The target is a response regulator from an unclassified Virgibacillus, possibly a single domain of the protein.

Target sequence: MQKKILVVDDQAGIRLLLTDLFTSKGYHVTTATTGKEALDIINTNPFHLIIVDYRLPIFNGTEILDQLHQNEREIPAFLMSGFEESIREEAAQYSQVKAVLTKPFDVEEMVELVKSVIG

Starting antibody Fv, numbered sequentially along each chain: VH: DVQLVESGGGLVQPGGSRKLSCAASGFTVSDYRMHWVRQAPEMGLEWVAYIHGEGGFSYYGDTVKGRFTISRDNPKNTLFLQMTSLRSEDTAMYYCARFTFISDENNYGKSYWGQGTSVTVSS VL: NIMLTQSPSSLAVSAGERVTMSCKSTQSLLNEVFDINVLAWYQQKPGQSPKLLIYWGSKRASGVPDRFTGSGSGTDFTLTINSVQPEDLAVYYCHQFFKQSTFGGGTKLEIK

Predicted structure:
Amino acid sequence: MQKKILVVDDQAGIRLLLTDLFTSKGYHVTTATTGKEALDIINTNPFHLIIVDYRLPIFNGTEILDQLHQNEREIPAFLMSGFEESIREEAAQYSQVKAVLTKPFDVEEMVELVKSVIG
Amino acid sequence: DVQLVESGGGLVQPGGSRKLSCAASGFTVSDYRMHWVRQAPEMGLEWVAYIHGEGGFSYYGDTVKGRFTISRDNPKNTLFLQMTSLRSEDTAMYYCARFTFISDENNYGKSYWGQGTSVTVSS
Amino acid sequence: NIMLTQSPSSLAVSAGERVTMSCKSTQSLLNEVFDINVLAWYQQKPGQSPKLLIYWGSKRASGVPDRFTGSGSGTDFTLTINSVQPEDLAVYYCHQFFKQSTFGGGTKLEIK
Repeated sequence: MQKKILVVDDQAGIRLLLTDLFTSKGYHVTTATTGKEALDIINTNPFHLIIVDYRLPIFNGTEILDQLHQNEREIPAFLMSGFEESIREEAAQYSQVKAVLTKPFDVEEMVELVKSVIG
Repeated sequence: DVQLVESGGGLVQPGGSRKLSCAASGFTVSDYRMHWVRQAPEMGLEWVAYIHGEGGFSYYGDTVKGRFTISRDNPKNTLFLQMTSLRSEDTAMYYCARFTFISDENNYGKSYWGQGTSVTVSS
Repeated sequence: NIMLTQSPSSLAVSAGERVTMSCKSTQSLLNEVFDINVLAWYQQKPGQSPKLLIYWGSKRASGVPDRFTGSGSGTDFTLTINSVQPEDLAVYYCHQFFKQSTFGGGTKLEIK
């Protein structure tokens, strides 16, 4: 069964990079540019992992996690940030957050983290 | 410089309604998760509701779900709690708060509470 | 919902004495991914709003004297006041925000 990843980031370069990376590793990748778009996609599609930027326009990444928690749809998540230490304590409140990823990414490390969470 | 000031409390009959306000200064309310917490006379603290930052999704404690609504007015930097179908057990001091679980380094190890506004539900 | 049980419900001590109080959770408050306990302690003096003392189980909040110490992990937490001062007269609450915010019932500290 092909594992499915949702990537949520308003930067096209990040979406392209992660799509190319994880597709090349055999994952199915879907992207969204906003939190609203991401929630709409999740409501109609299953995912094994969500990789979401902490600072999205209008709709920050933790609001997605709150919505998933309230609807009992907790999916493993990675939060992306340029300021890892500043969001680590907030991320700890969400049991579905399995890592905080610091931009710019170490692509080898990211691939290993994804494998460790979803195979 | 962070300050939270509650208002709108008072005496209300059972079944009545009341809207509480929380005026914030020193920060932008839509950047943070904002909470209402209440304390019945000589009782402990009870979390009532919170509203998440920019998206404005709201969450409620079981004892108030369906009767209370948390909201905000971003241009006025003001948080609200609309209470309906009030009961005697809703009698409490109501606080608005911003808790320490935050994402910026200037707010580590801090929480902010207003002075509270009192609501009494009595016939 | 996660329930928090505080004990004792009240105690009275002389100034200078050491005080411990307990907070027990029905579920673990430890986020094992980040090694963080999502638990805080608050002080509420008579007629005042609550004030943060301890966050993440053991970290002292800004401006809090070092006589206040939080310890414990998972389901069992302790607040210790080493050498109680007269101004420590208050009710102390534990608070979790790991899953929907809840507070303990409080521990009332009186100084004799």

All structures and changes in binding described here are computed predictions, and none has been measured.

## Round 1

The light-chain substitution F98S replaces a CDR-L3 phenylalanine that rests against target Gln93 and Ser95. The variant comes out behind the starting design in the prediction and is dropped. Its binding mode is too uncertain for contacts to be assigned, but serine probably cannot cover the surface that the ring occupied.

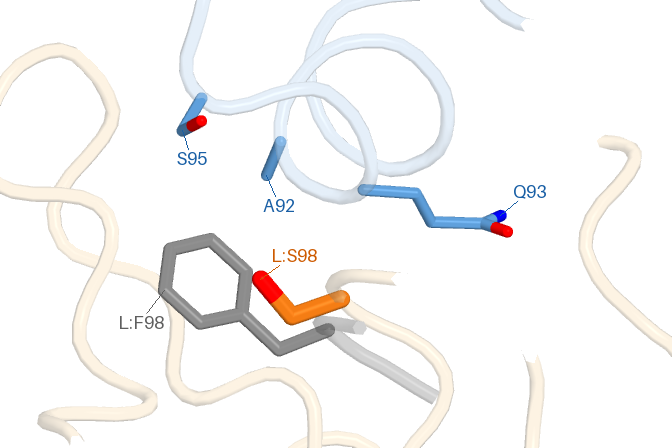
Light-chain F98S beside target Ala92, Gln93 and Ser95, with the old side chain in gray, the new one in orange and target residues in blue. Here and below, any dashes link polar atoms that lie close in one sampled model; the text counts only contacts that most of the models share.

## Round 2

Heavy-chain R33L is paired with light-chain F34M. In CDR-H1, Arg33 forms a salt bridge with target Asp66 and a hydrogen bond to target Tyr94. In CDR-L1, Phe34 lies against target Arg88, Ala91, Ala92, Val97 and Val100.

Predicted affinity decreases sharply, and the starting design remains the current lead. No reliable complex is obtained. Leucine cannot make arginine's polar bonds, and flexible methionine may fill the largely nonpolar patch less well than a ring, but the two effects cannot be separated.

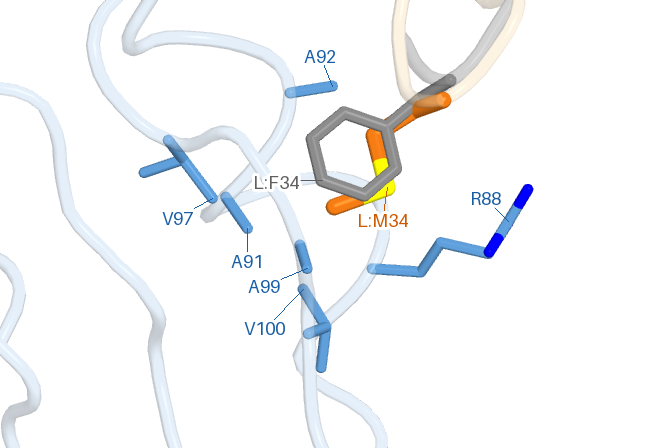
Light-chain F34M with target Arg88, Ala91, Ala92, Val97 and Val100.

## Round 3

Heavy-chain G55K adds a long, charged side chain in CDR-H2, where the glycine backbone hydrogen-bonds to target Glu63. The substitution is predicted to impair binding and is not kept. The variant's placement is uncertain. Glycine may permit a loop shape that lysine disfavors, outweighing any attraction to the glutamate.

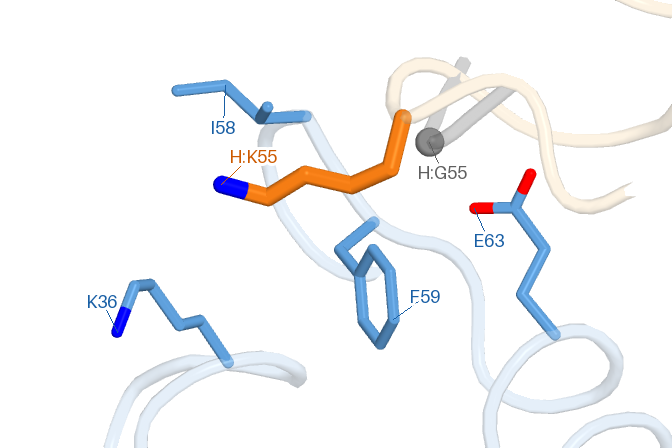
Heavy-chain G55K, laid onto the earlier design's pose, near target Lys36, Ile58, Phe59 and Glu63.

## Round 4

Heavy-chain Phe57, also in CDR-H2, contacts target Leu39, Phe59, Glu63 and Gln67. Substituting it with proline, F57P, gives a predicted loss, so the current lead stands. The model settles on no dependable arrangement. Proline removes a broad aromatic surface and restricts the backbone, and either could be responsible.

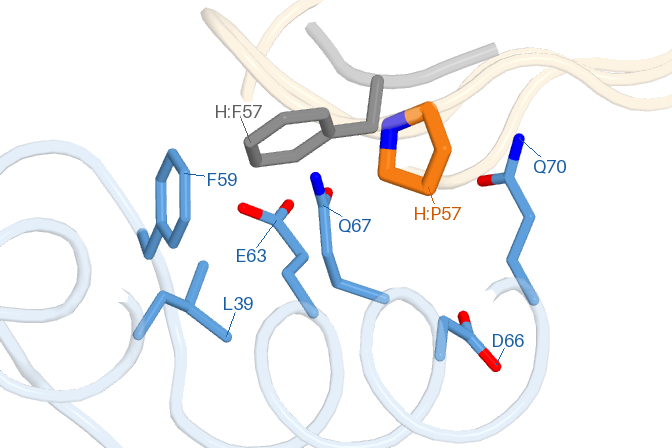
Heavy-chain F57P among target Leu39, Phe59, Glu63 and Gln67.

## Round 5

Heavy-chain R33N is combined with light-chain Y55R. Arg33 bonds to target Asp66 and Tyr94, whereas the framework residue Tyr55 has no persistent contact with the target.

The pair comes out behind in the prediction and is discarded, with its contacts unresolved. Asparagine is shorter than arginine and uncharged, which may matter near Asp66, although an indirect effect of Y55R is also possible.

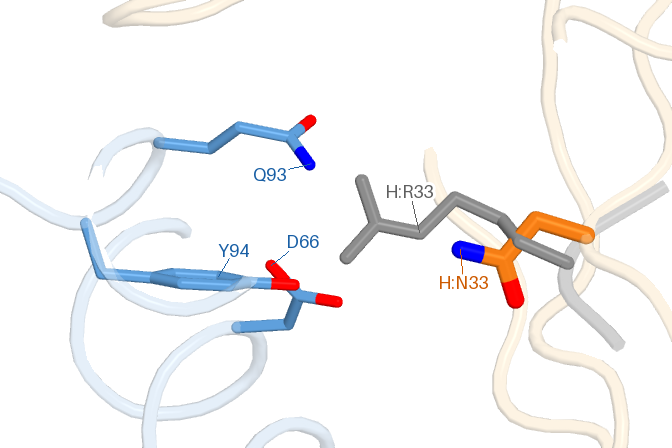
Heavy-chain R33N with target Asp66, Gln93 and Tyr94.

## Round 6

Heavy-chain I102K alters a CDR-H3 residue that only grazes target Ser86 and Glu90. Predicted affinity increases, and this variant becomes the current lead.

Lys102 itself makes no lasting contact. Neighboring heavy-chain Ser103 gains a hydrogen bond to the backbone of target Ser86, while heavy-chain His52 loses its bond to target Thr62. The contacts do not clearly explain the gain. A small loop shift, or a positive charge near an acidic surface, may contribute.

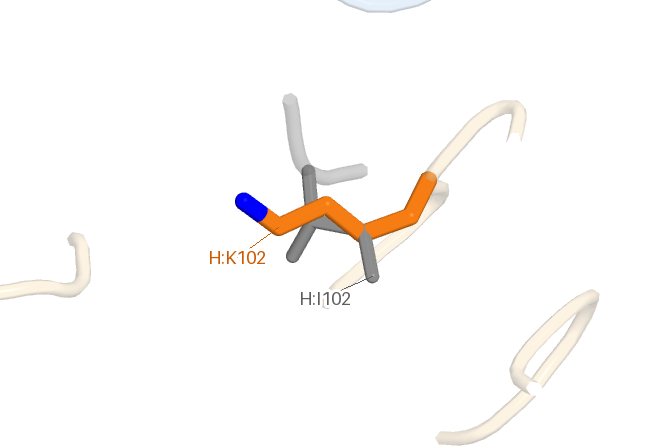
Heavy-chain I102K, with no target residue close enough to be drawn.

## Round 7

Heavy-chain H52R and light-chain N31Q are introduced together. His52, in CDR-H2, lies against target Thr62, Glu63 and Asp66 and hydrogen-bonds to the last of these. Asn31, in CDR-L1, touches target Ala92 and bonds to its backbone. The result is a predicted gain, and both substitutions are carried forward.

Arg52 forms salt bridges with target Glu63, Asp66 and Glu90, and hydrogen bonds to Asn60, Thr62 and Tyr94. Gln31 stays against target Ala92 and now bonds to the backbone of Tyr94 and Val97. Nearby, heavy-chain Tyr59 gains a bond to target Glu63, while heavy-chain Glu54 and Gly55 lose their backbone bonds to it.

Arginine's length and charge seem suited to this acidic cluster, and glutamine's extra methylene plausibly brings new backbone partners within reach. Neither substitution can be credited alone.

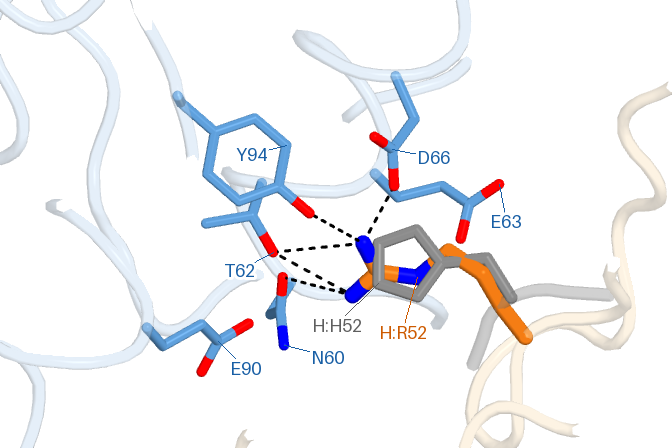
Heavy-chain H52R with target Asn60, Thr62, Glu63, Asp66, Glu90 and Tyr94.

## Round 8

Heavy-chain R33K exchanges one basic residue for another. In the current lead, Arg33 hydrogen-bonds to target Tyr94. Predicted affinity is essentially unchanged, and the substitution is not adopted.

Lys33 retains that bond. Elsewhere, heavy-chain Ser103 gains a bond to target Glu89, and light-chain Gln100 loses contact with target His69. With heavy-chain Arg52 engaging the acidic cluster, lysine appears sufficient here.

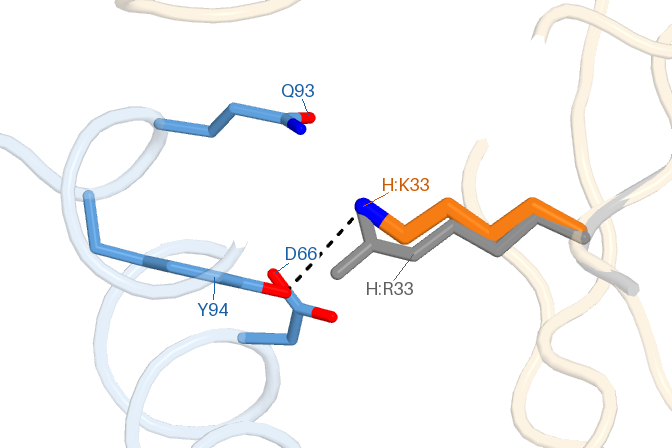
Heavy-chain R33K near target Asp66, Gln93 and Tyr94.

## Round 9

Light-chain F98E puts a carboxylate in place of the ring that now contacts target Gln93, Tyr94 and Ser95. The variant comes out behind in the prediction and is set aside.

Glu98 touches target Ser95 and hydrogen-bonds to its side chain and backbone, but no longer meets Gln93 or Tyr94. Together with F98S, this suggests that broad aromatic contact is worth more here than added polar bonds.

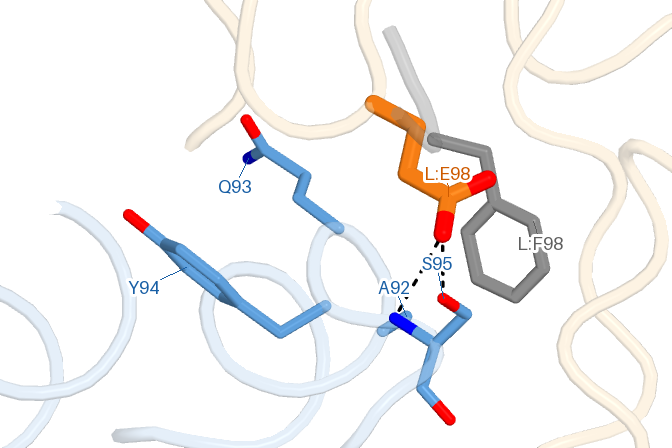
Light-chain F98E beside target Gln93, Tyr94 and Ser95.

## Round 10

Light-chain K99Q removes a charge from CDR-L3, where Lys99 contacts target His69 and Ser95 and forms a salt bridge with Glu74. It is predicted to improve binding and joins the current lead.

Gln99 hydrogen-bonds to target Gln96 and the Leu65 backbone, lies against His69 and Tyr94, and makes a backbone-to-backbone bond with Gln93. Heavy-chain Phe57 shifts from target Phe59 toward Asp66 and Gln70, and heavy-chain Tyr59 gains contact with target His69. A neutral amide, able to both donate and accept hydrogen bonds, probably fits this site well enough to outweigh the lost salt bridge.

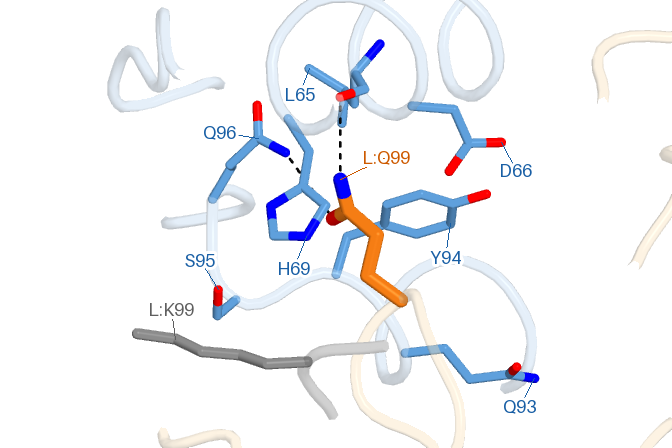
Light-chain K99Q, with the old binder laid onto the new pose, among target Leu65, His69, Gln93, Tyr94 and Gln96.

## Round 11

Heavy-chain R33K returns, now with heavy-chain T100D. In the current lead, Arg33 forms a salt bridge with target Asp66 and a hydrogen bond to Tyr94, while Thr100 in CDR-H3 has no consistent target contact. The pair comes out ahead in the prediction, and both substitutions are kept.

Lys33 only brushes target Gln93 and Tyr94, and Asp100 does not engage the target. New contacts arise elsewhere: heavy-chain Tyr50 against target Asp66, the heavy-chain Tyr60 backbone with target Gln70, and light-chain Trp56 against target Ala92. Others lapse, including the bond from heavy-chain Arg52 to target Asn60. The benefit is presumably indirect. R33K alone was neutral in an earlier background, which hints at a role for T100D without establishing one.

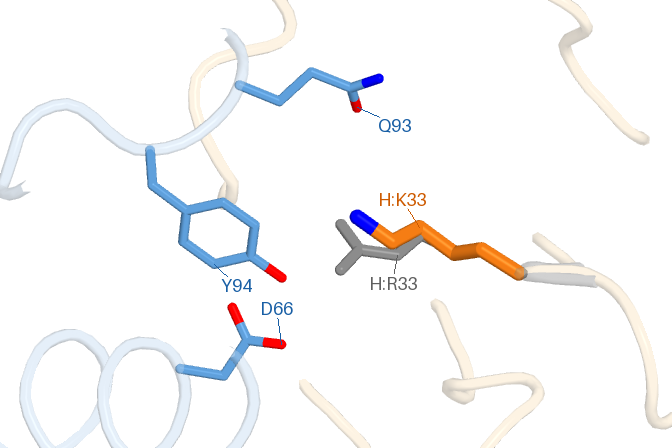
Heavy-chain R33K in the paired variant, near target Asp66, Gln93 and Tyr94.

## Round 12

The light-chain substitutions Q31L and F97Y are made together. Gln31 touches target Ala92 and bonds to the backbone of Tyr94 and Val97, while Phe97 in CDR-L3 rests on target Gln93.

A large predicted loss follows, and neither is retained. The complex cannot be modelled reliably. Leucine has no amide to make the backbone bonds, a plausible cause, but the added tyrosine hydroxyl may also interfere.

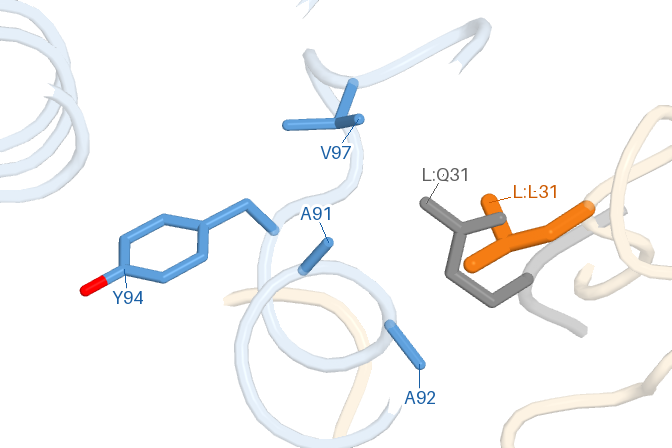
Light-chain Q31L with target Ala91, Ala92, Tyr94 and Val97.

## Round 13

Light-chain F34Q places a polar side chain where phenylalanine contacts target Arg88, Ala91, Ala92 and Val100. Predicted affinity decreases, leaving the current lead in place.

Gln34 still touches target Arg88 and Ala92 and adds a bond to the Arg88 backbone, but loses Ala91 and Val100. The heavy-chain contacts of Tyr50 against target Asp66 and of Tyr60 with target Gln70 also disappear, though a few others form. The new hydrogen bond apparently does not compensate for the lost nonpolar contact.

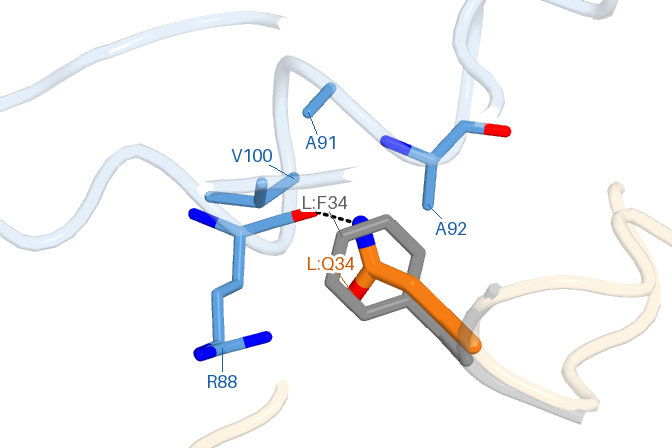
Light-chain F34Q with target Arg88, Ala91, Ala92 and Val100.

## Round 14

Light-chain Q31Y replaces the glutamine that lies against target Ala92 and bonds to the Tyr94 and Val97 backbone. The substitution is predicted to impair binding severely and is rejected. No trustworthy binding mode emerges. Tyrosine is probably too bulky for the site and, like leucine, lacks the amide that makes those bonds.

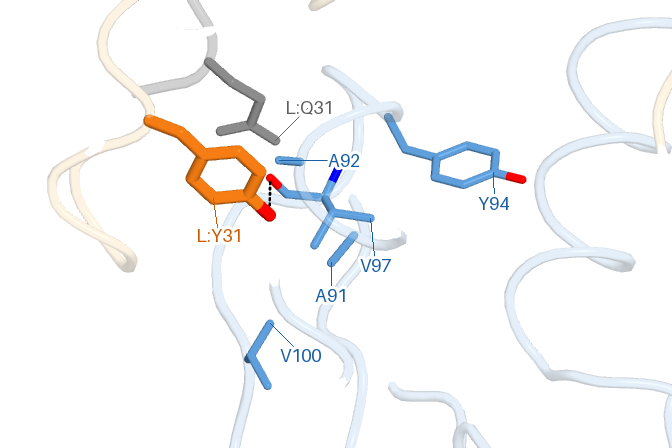
Light-chain Q31Y among target Ala91, Ala92, Tyr94, Val97 and Val100.

## Final design and what the predictions favor

The best design is the lead from round 11, carrying heavy-chain R33K, H52R, T100D and I102K with light-chain N31Q and K99Q. It comes out far ahead of the start in the prediction, and its interface is modelled with confidence.

Final sequence: VH: DVQLVESGGGLVQPGGSRKLSCAASGFTVSDYKMHWVRQAPEMGLEWVAYIRGEGGFSYYGDTVKGRFTISRDNPKNTLFLQMTSLRSEDTAMYYCARFDFKSDENNYGKSYWGQGTSVTVSS VL: NIMLTQSPSSLAVSAGERVTMSCKSTQSLLQEVFDINVLAWYQQKPGQSPKLLIYWGSKRASGVPDRFTGSGSGTDFTLTINSVQPEDLAVYYCHQFFQQSTFGGGTKLEIK

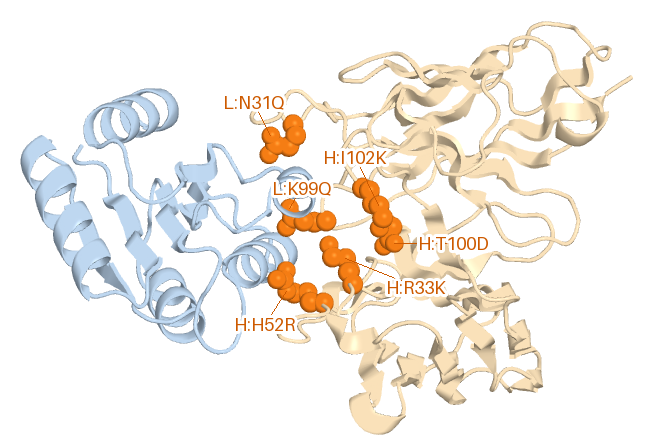
The whole final complex, with the target in pale blue, the binder in pale orange and side chains that differ from the start as orange spheres.

The predictions favor a long, basic side chain at heavy-chain position 52, facing target Glu63, Asp66 and Glu90. Around it, heavy-chain Tyr50, Phe57 and Tyr59 cover the target helix from Glu63 to Gln70. Heavy-chain position 33 accepts arginine or lysine, while uncharged replacements fare worse, though only tested in pairs. Heavy-chain Asp100 and Lys102 accompany predicted gains without steady contacts of their own.

On the light chain, the predictions favor glutamine at position 31, bonding to the backbone of target Tyr94 and Val97, and at position 99, between target Leu65, His69 and Gln96. Phenylalanine is preferred at position 34, over target Ala91, Ala92 and Val100, and at position 98, along target Gln93 to Ser95.

The changes to avoid are polar replacements for those light-chain rings, a bulky aromatic or probably leucine at light-chain position 31, and lysine at heavy-chain position 55 or proline at 57.